# Side-chain substitutions in a minibinder against RidA

A single phenylalanine, set in a loop, stood out among the prolines and basic residues of the site studied on the enamine deaminase RidA. A helical minibinder of 63 residues was modelled against this surface. All structures and effects described here were computed, and none was confirmed by experiment.

Target sequence: MSDGNGNSSGVERINPPHLAPPTGFSHAVRTTAPGTLVFLAGQTALDSTGRIVGDGIVEQFERALGNLLEVAASAGAGPSDLTKLTVFAVDVADYRHHAKELGRVWKRLVGSDFPAMAVIGASRLWDEEALVEIDGIAVVR

Starting binder sequence: MTEHERKVRAVFAANPGWTASQLMTEMYFRAIESDDDDEENFWDVLAIYRQLAMEIVAEHERQ

Predicted complex (target, then binder):
């Protein structure tokens, strides 16, 4: 039962011209048609055995983002369906220092579409070895 | 004209009609892939590209 799947994307990225052009995020993301919200639990660099994998923030970010994308895919959402993400980092200076490498990971795993995003410092994450945690919202059409 | 300005103008010329945000997004991806910015702070380069994107698009829109 195929629907005419509209033509227009279900997601619009809005970057007001009077605000600075964003560097790796969107100022806002709006759904342009009805869709189903998917609330994604925060993901860390856990592997299938429950261990945090990766010695540094870049390796852990890649695993955490990969886990988040796998959860999103299980709910029918692709990377461009992510509307809002929050990144929690235990060391924001470390995150900023590796921003170039993190951007390369983003491009490889997600591509060029950016959700509305924030990166927030946290004194500690649930798993003591975790350097980064990512949660978010997607919209499935 | 600086080398940064030359780069941003070349990208815009190849993509007429882009907004400053679209232009900046491309410059962001070029910056993360670049091997030759060891001598410049990554965040300083992004700030330069952002300002150029705003100026170049505004200049074009006035024409």
């Amino acid at each position: 039962m195929s629907d005419g799947n509209g033509n227009s994307s279900g997601v619009e990225r809005i970057n007001p011209p009077h605000l600075a052009p964003p560097t790796g995020f969107s100022h806002a993301v709006r759904t342009t048609a009805p869709g189903t919200l998917v609330f994604l639990a925060g993901q860390t660099a856990l592997d299938s055995t429950g261990r945090i994998v990766g010695d540094g923030i870049v390796e852990q970010f890649e695993r955490a983002l990969g886990n988040l994308l796998e959860v999103a895919a299980s709910a029918g959402a692709g990377p461009s369906d992510l509307t809002k993400l929050t990144v929690f980092a235990v060391d924001v200076a470390d995150y900023r220092h590796h921003a170039k490498e993190l951007g390369r990971v983003w491009k490889r795993l997600v591509g060029s579409d950016f959700p509305a995003m924030a990166v927030i410092g946290a004194s500690r994450l649930w798993d003591e070895e975790a350097l980064v945690e990512i949660d978010g919202i997607a919209v499935v059409r | 004209m600086t080398e940064h300005e030359r780069k941003v103008r070349a990208v815009f010329a190849a993509n007429p009609g882009w907004t400053a945000s679209q232009l900046m997004t491309e410059m962001y991806f070029r910056a993360i892939e670049s091997d030759d910015d060891d001598e410049e702070n990554f965040w300083d380069v992004l700030a330069i590209y952002r300002q150029l994107a705003m100026e170049i698009v505004a200049e074009h829109e006035r024409q």

Each candidate was made from the incumbent, the best design at that point, and compared with it. Mutations were carried forward only when a candidate replaced the incumbent.

## Threonine for Ala31, leucine for Ile32

The first candidate had threonine in place of Ala31 and leucine in place of Ile32, both in helix 2. Ala31 had grazed the target's Lys100, while Ile32 lay against target Gly103 and Arg104, hydrogen bonding to the latter through its backbone. When these mutations were put into the binder, predicted affinity held, and the starting design remained the incumbent.

Leu32 kept that bond and rested on target Lys100 and Gly103. The Thr31 backbone bonded to the same lysine, and binder Arg50 to the backbone of target Pro21, without evident benefit.

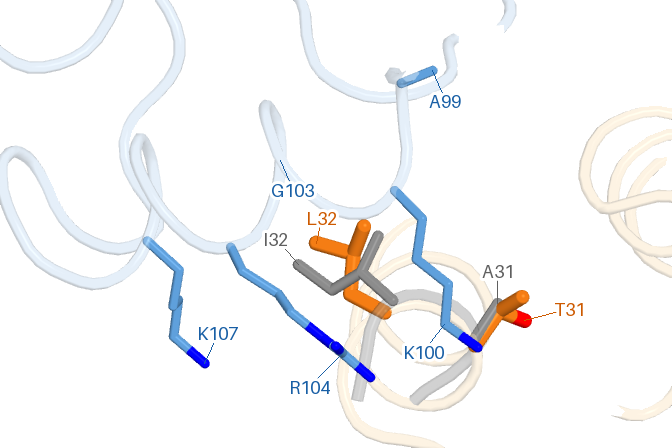
Leucine for Ile32 and threonine for Ala31, with old side chains gray, new ones orange, and target residues, including Lys100, Gly103 and Arg104, blue. Dashes in these pictures mark polar contacts in a single prediction; only those that persist from model to model count as bonds in the text.

## Leucine for Met24, glutamine for Asp37

Leucine in place of Met24, in helix 2, came with glutamine in place of Asp37, in a loop. The methionine had contacted target Pro21, and the aspartate had brushed target Lys100. With both mutations, affinity was expected to stay put. Leu24 reached target Thr23 as well as Pro21, while Gln37 found no lasting partner.

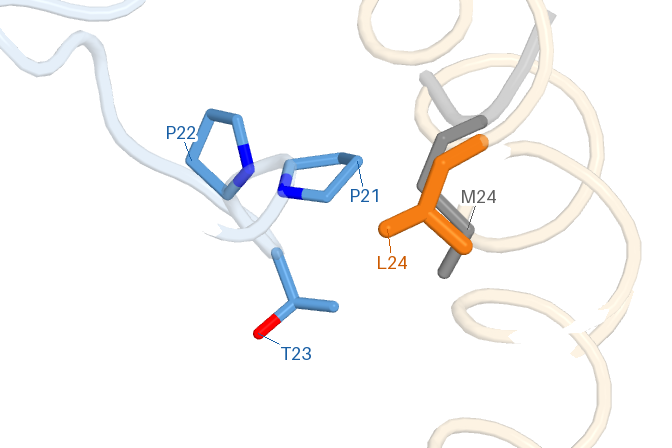
Leucine for Met24, beside target Pro21, Pro22 and Thr23.

## Lysine for Ile32

Lysine in place of Ile32 altered the side chain covering target Gly103 and Arg104. Bearing this substitution, the binder was predicted to bind far less strongly. The complex could not be modelled reliably, but a positive charge would plausibly be unwelcome among the target's Lys100, Arg104 and Lys107.

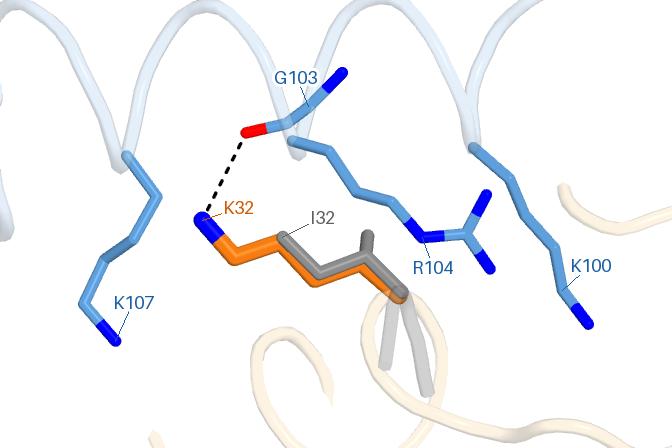
Lysine for Ile32, with target Lys100, Gly103, Arg104 and Lys107.

## Valine for Ile32, serine for Arg50

Valine in place of Ile32 was paired with serine in place of Arg50, in helix 3. The isoleucine had met target Gly103 and Arg104, and the arginine target Ala20 and Pro21. When both were introduced, computed affinity remained about level.

The binder shifted on the target, although Val32 preserved the isoleucine's contacts. Ser50 sat against target Pro21 and Pro22 and hydrogen bonded to the Pro22 backbone, suggesting that a small polar residue could serve beside this loop.

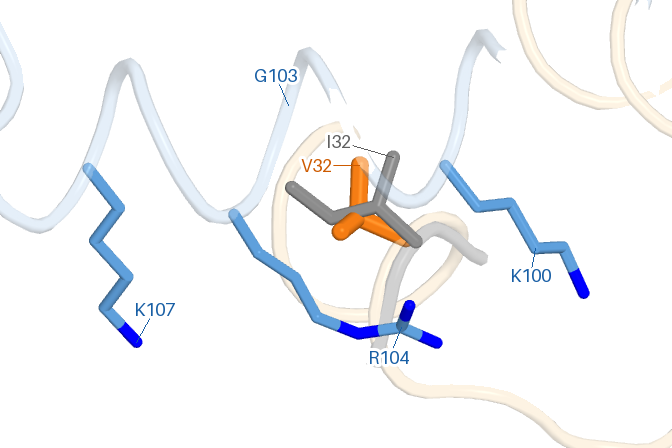
Valine for Ile32, near target Gly103 and Arg104.

## Glutamate for Ile32, isoleucine for Arg50

This candidate carried glutamate in place of Ile32, which had faced target Gly103 and Arg104, and isoleucine in place of Arg50, which had faced target Ala20 and Pro21. In that event, affinity was predicted to decrease sharply. No dependable binding arrangement emerged, and neither mutation could be blamed from this pair alone. An acidic residue opposite the basic helix was not enough to sustain the modelled interface.

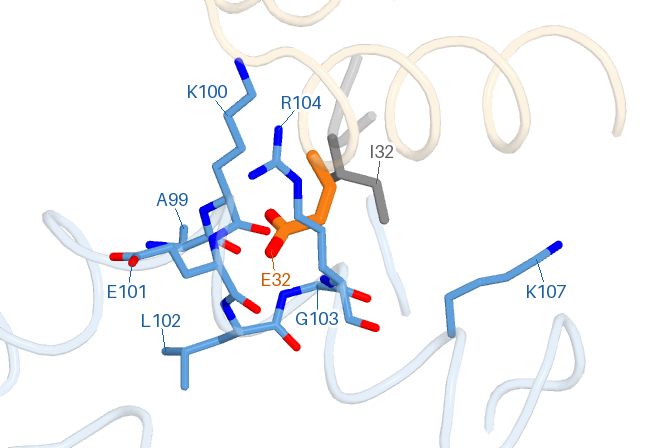
Glutamate for Ile32, overlaid on the incumbent's pose, near target Lys100, Arg104 and Lys107.

## Histidine for Ser21

Histidine in place of Ser21 enlarged a helix 2 residue that had touched target Asn15. So substituted, the binder bound with essentially unchanged strength in the prediction. His21 retained that contact, added target Pro21 and Pro22, and hydrogen bonded to the backbone of target Pro16. The contacts did not explain why this wider reach brought no gain.

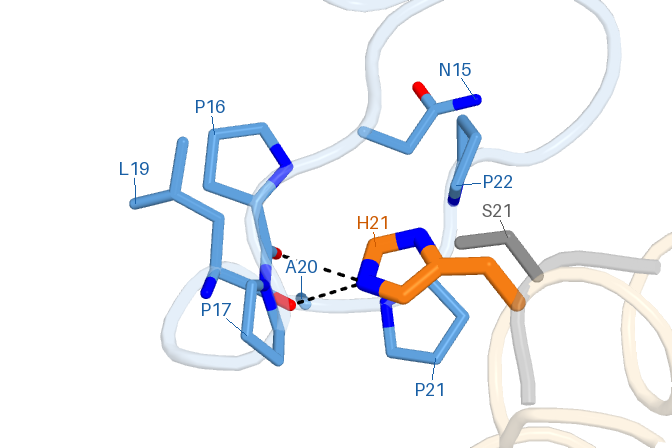
Histidine for Ser21, with target Asn15, Pro16, Pro21 and Pro22.

## Tyrosine for Trp43

Tyrosine in place of Trp43 changed a helix 3 ring that had rested on target Arg96 and Ala99 and hydrogen bonded to the Arg96 backbone. When tyrosine was put in, modelled affinity held. It reproduced these interactions, presumably because both residues combine an aromatic face with a hydrogen bond donor.

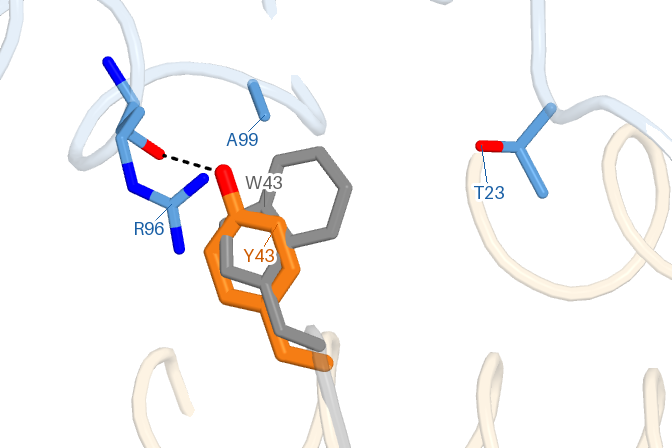
Tyrosine for Trp43, with target Thr23, Arg96 and Ala99.

## Tryptophan for Met24

Tryptophan in place of Met24 put a fused ring system where a flexible chain had met target Pro21. Given this mutation, affinity was expected to decrease. The binder's placement became uncertain, perhaps because the indole was too broad for a space that accepted methionine and leucine.

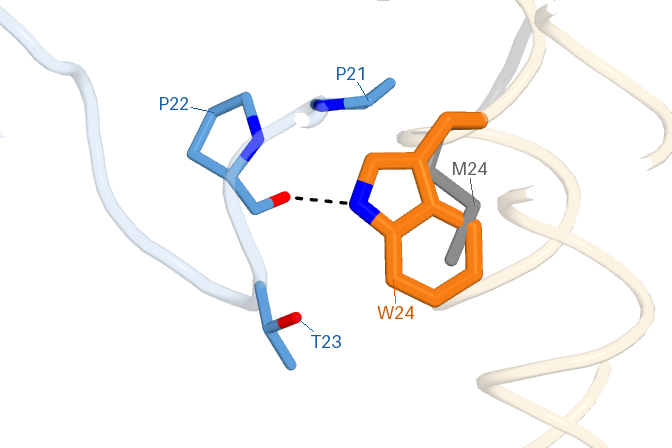
Tryptophan for Met24, beside target Pro21, Pro22 and Thr23.

## Aspartate for Phe42, lysine for Trp43

Helix 3 received aspartate in place of Phe42 and lysine in place of Trp43. The phenylalanine had covered target Ala99 and Lys100, and the tryptophan target Arg96 and Ala99. Bearing both substitutions, the binder was predicted to bind less strongly. There was no trustworthy model of the contacts. Loss of aromatic packing on the target helix was a likely cause, though the two effects could not be separated.

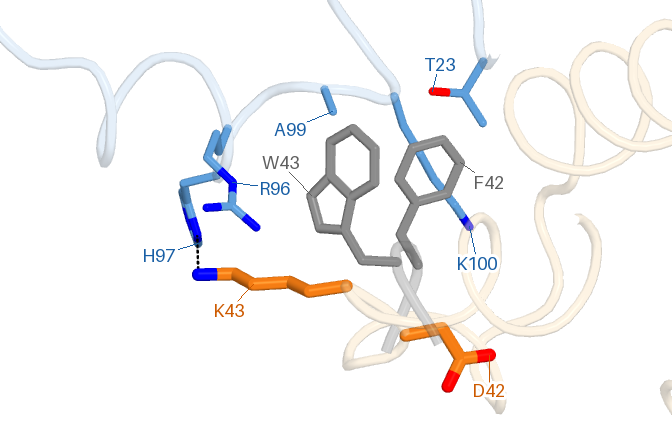
Aspartate for Phe42 and lysine for Trp43, near target Arg96, Ala99 and Lys100.

## Valine for Arg50

Valine in place of Arg50 shortened the side chain lying along target Ala20 and Pro21. When it entered the binder, predicted affinity fell steeply, and the binding geometry was left unresolved. Unlike arginine or serine, valine has no side-chain group that can hydrogen bond to the target loop, and its β-branching suits helices poorly. Either property may have mattered.

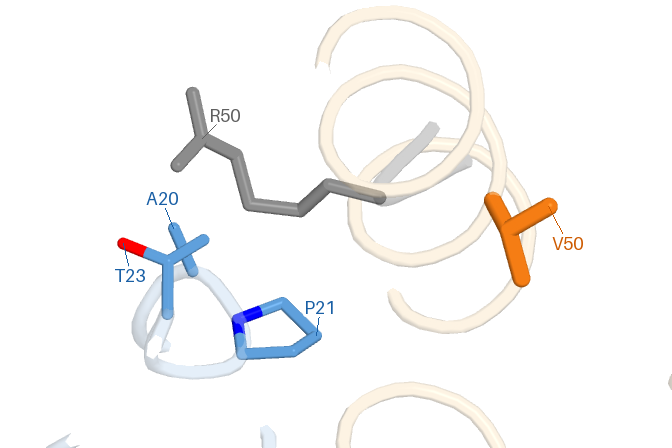
Valine for Arg50, overlaid on the incumbent's pose, with target Ala20, Pro21 and Thr23.

## Isoleucine for Arg50

Isoleucine in place of Arg50, the neighbour of target Ala20 and Pro21, was next examined alone. In this case, affinity was expected to decrease. The model again gave no secure placement, consistent with a cost for nonpolar, branched residues here. The loss was smaller than when Glu32 accompanied it in the binder, implying that the glutamate had added harm of its own.

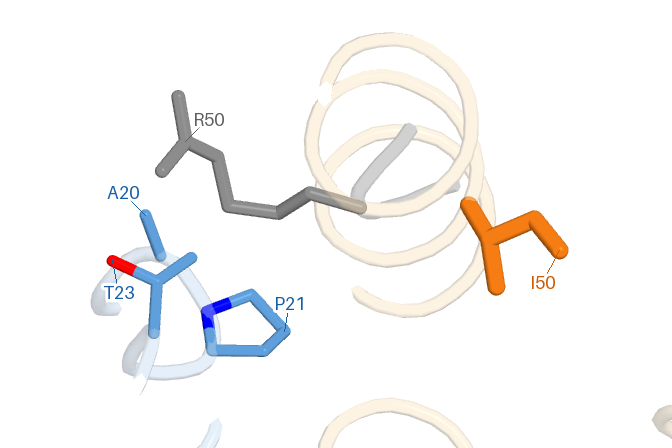
Isoleucine for Arg50, superimposed on the incumbent's pose, with target Ala20, Pro21 and Thr23.

## Tryptophan for Ile32, leucine for Arg50

Tryptophan in place of Ile32 and leucine in place of Arg50 changed the residues that had touched target Gly103 and Arg104, and target Ala20 and Pro21, respectively. Carrying the pair, the binder was computed to bind much less strongly. Its contacts could not be assigned with confidence. Crowding against the target helix and loss of a polar group beside the loop were both possible causes.

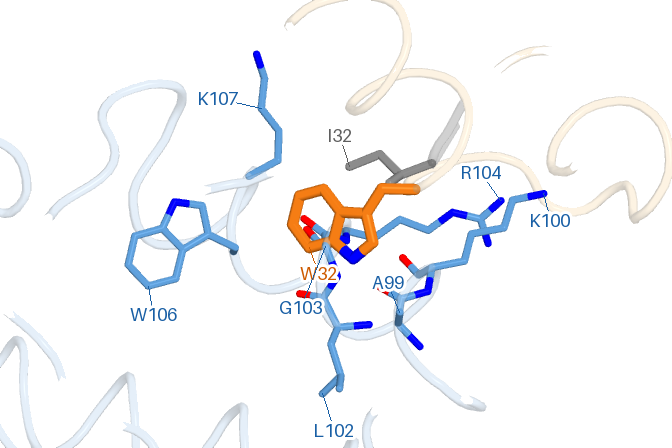
Tryptophan for Ile32, overlaid on the incumbent's pose, near target Gly103, Arg104 and Trp106.

## Tyrosine for Met24

Tyrosine in place of Met24 put a phenol where methionine had contacted target Pro21. When this mutation was put into the binder, predicted affinity rose greatly, and the candidate became the incumbent.

Tyr24 spanned target Pro21, Pro22 and Thr23 and hydrogen bonded to the threonine. Binder Trp43 also reached that threonine, and binder Arg50 bonded to it and to the Pro21 backbone. Some packing was lost, including that of binder Tyr28 on target Phe114. Aromatic rings pack well on prolines, but tryptophan had fared poorly, so the advantage probably lay in a smaller ring with a well-placed hydroxyl.

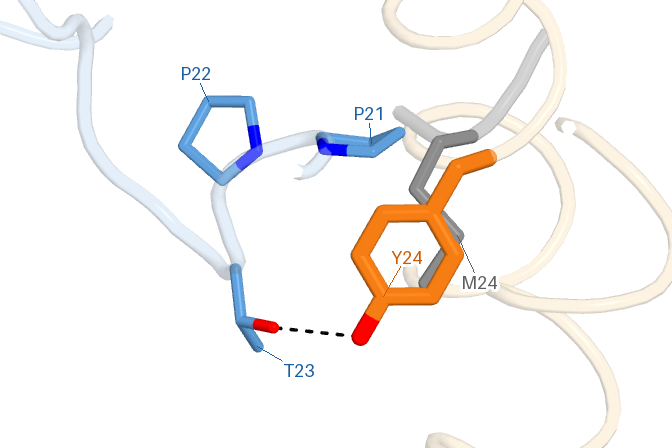
Tyrosine for Met24, beside target Pro21, Pro22 and Thr23.

## Leucine for Met54

On the Tyr24 incumbent, leucine in place of Met54 altered a helix 3 contact with target Pro21. With this mutation, affinity was expected to stay about the same, and methionine was retained. Leucine touched the same proline, suggesting that either nonpolar chain sufficed.

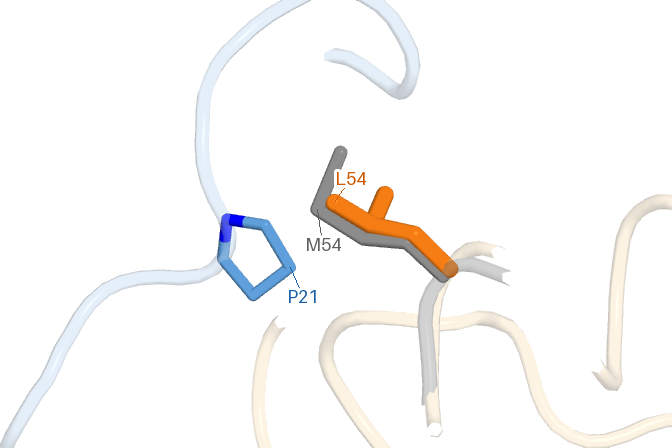
Leucine for Met54, beside target Pro21.

## Leucine for Phe29

Leucine in place of Phe29 changed a helix 2 residue that had lain across target Lys107, Ser112 and Phe114. Bearing this substitution, the binder was predicted to bind more strongly, and Leu29 joined Tyr24 in the incumbent.

The leucine itself touched only target Ser112. However, binder Thr25 and Tyr28 now met target Phe114, and binder Ile32 reached target Lys107. The smaller side chain may have let its neighbours settle closer.

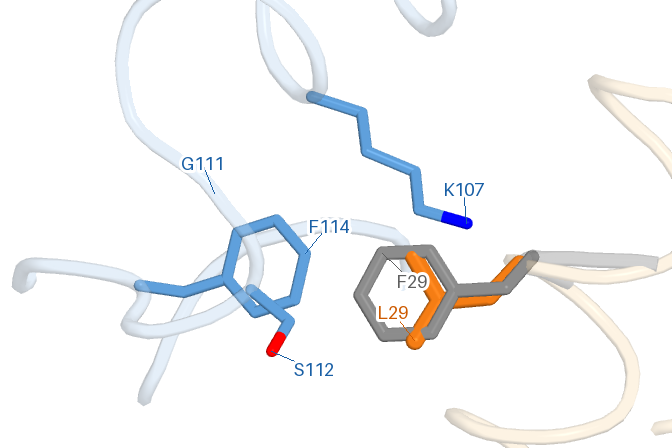
Leucine for Phe29, with target Lys107, Ser112 and Phe114.

## Lysine for Thr25, valine for Asp37

Lysine in place of Thr25, in helix 2, was combined with valine in place of Asp37. In the incumbent, the threonine touched target Phe114 and the aspartate formed a salt bridge with target Lys100. With both present, affinity was expected to increase, and both were carried forward.

Lys25 lay along target Ser112 and Phe114 and hydrogen bonded to the serine's backbone, while Val37 bonded to target Lys100 through its own backbone. Binder Glu33 gained a salt bridge with target Arg104, and binder Glu39 bonded to the backbone of target Ala99 and Lys100, although Ile32 lost target Lys107. Lysine's reach, a rearranged binder loop, or both could have accounted for the gain.

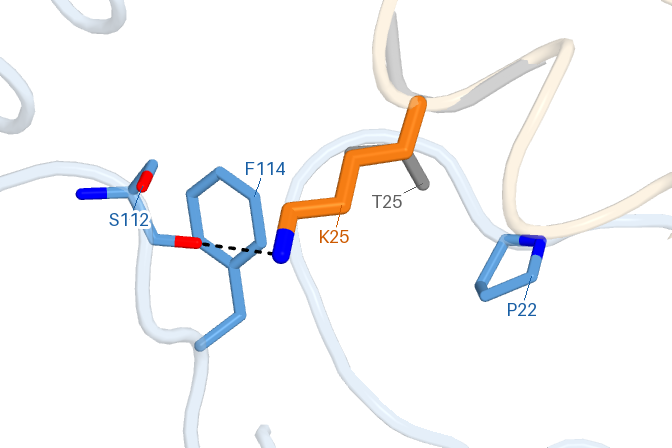
Lysine for Thr25, with target Pro22, Ser112 and Phe114.

## Serine for Asp38

Serine in place of Asp38 removed a charge from a loop residue that had only skimmed target Lys100. When it was introduced, predicted affinity held, and the incumbent stood. Ser38 was equally peripheral. Binder Glu39 lost its contact with target His97 and its bond to target Ala99 at no apparent cost.

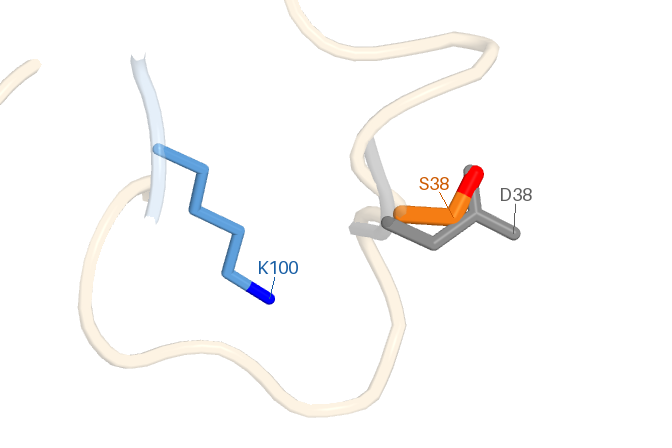
Serine for Asp38, beside target Lys100.

## Tyr24, Lys25, Leu29 and Val37 together

The best design overall carried tyrosine in place of Met24, lysine in place of Thr25, leucine in place of Phe29 and valine in place of Asp37. It ranked far above the start in predicted binding, and its interface was modelled with confidence.

Final binder sequence: MTEHERKVRAVFAANPGWTASQLYKEMYLRAIESDDVDEENFWDVLAIYRQLAMEIVAEHERQ

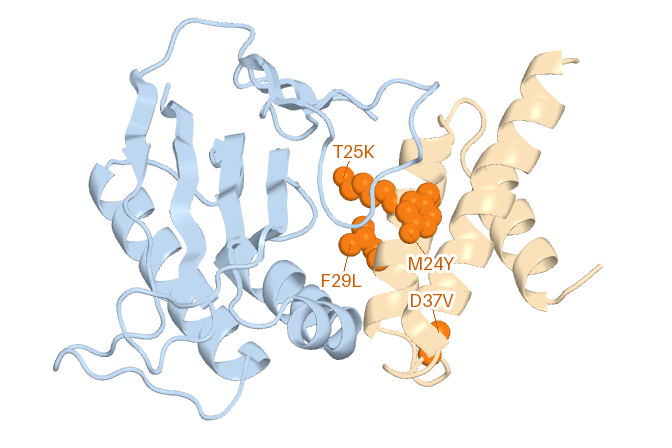
The final complex, with the target pale blue, the binder pale orange, and side chains that differ from the start as orange spheres.

At the target loop from Pro21 to Thr23, the predictions most clearly favored tyrosine at binder position 24, which offered both a ring and a hydrogen bond. It was supported by a polar residue at 50, such as arginine, and by methionine or leucine at 54. Near target Ser112 and Phe114, they favored leucine over phenylalanine at binder position 29, with Tyr28 alongside. Lysine at 25 and valine at 37 were supported only as a pair.

Along the target's basic helical surface, the predictions favored a medium or small aliphatic residue at binder position 32 and aromatic residues at 42 and 43, the latter able to donate a hydrogen bond. Binder Glu33 and Glu39 supplied polar contacts, though neither was varied. The predictions argued against charge at binder position 32, tryptophan at 24, valine or isoleucine at 50, a charged pair at 42 and 43, and tryptophan at 32 combined with leucine at 50.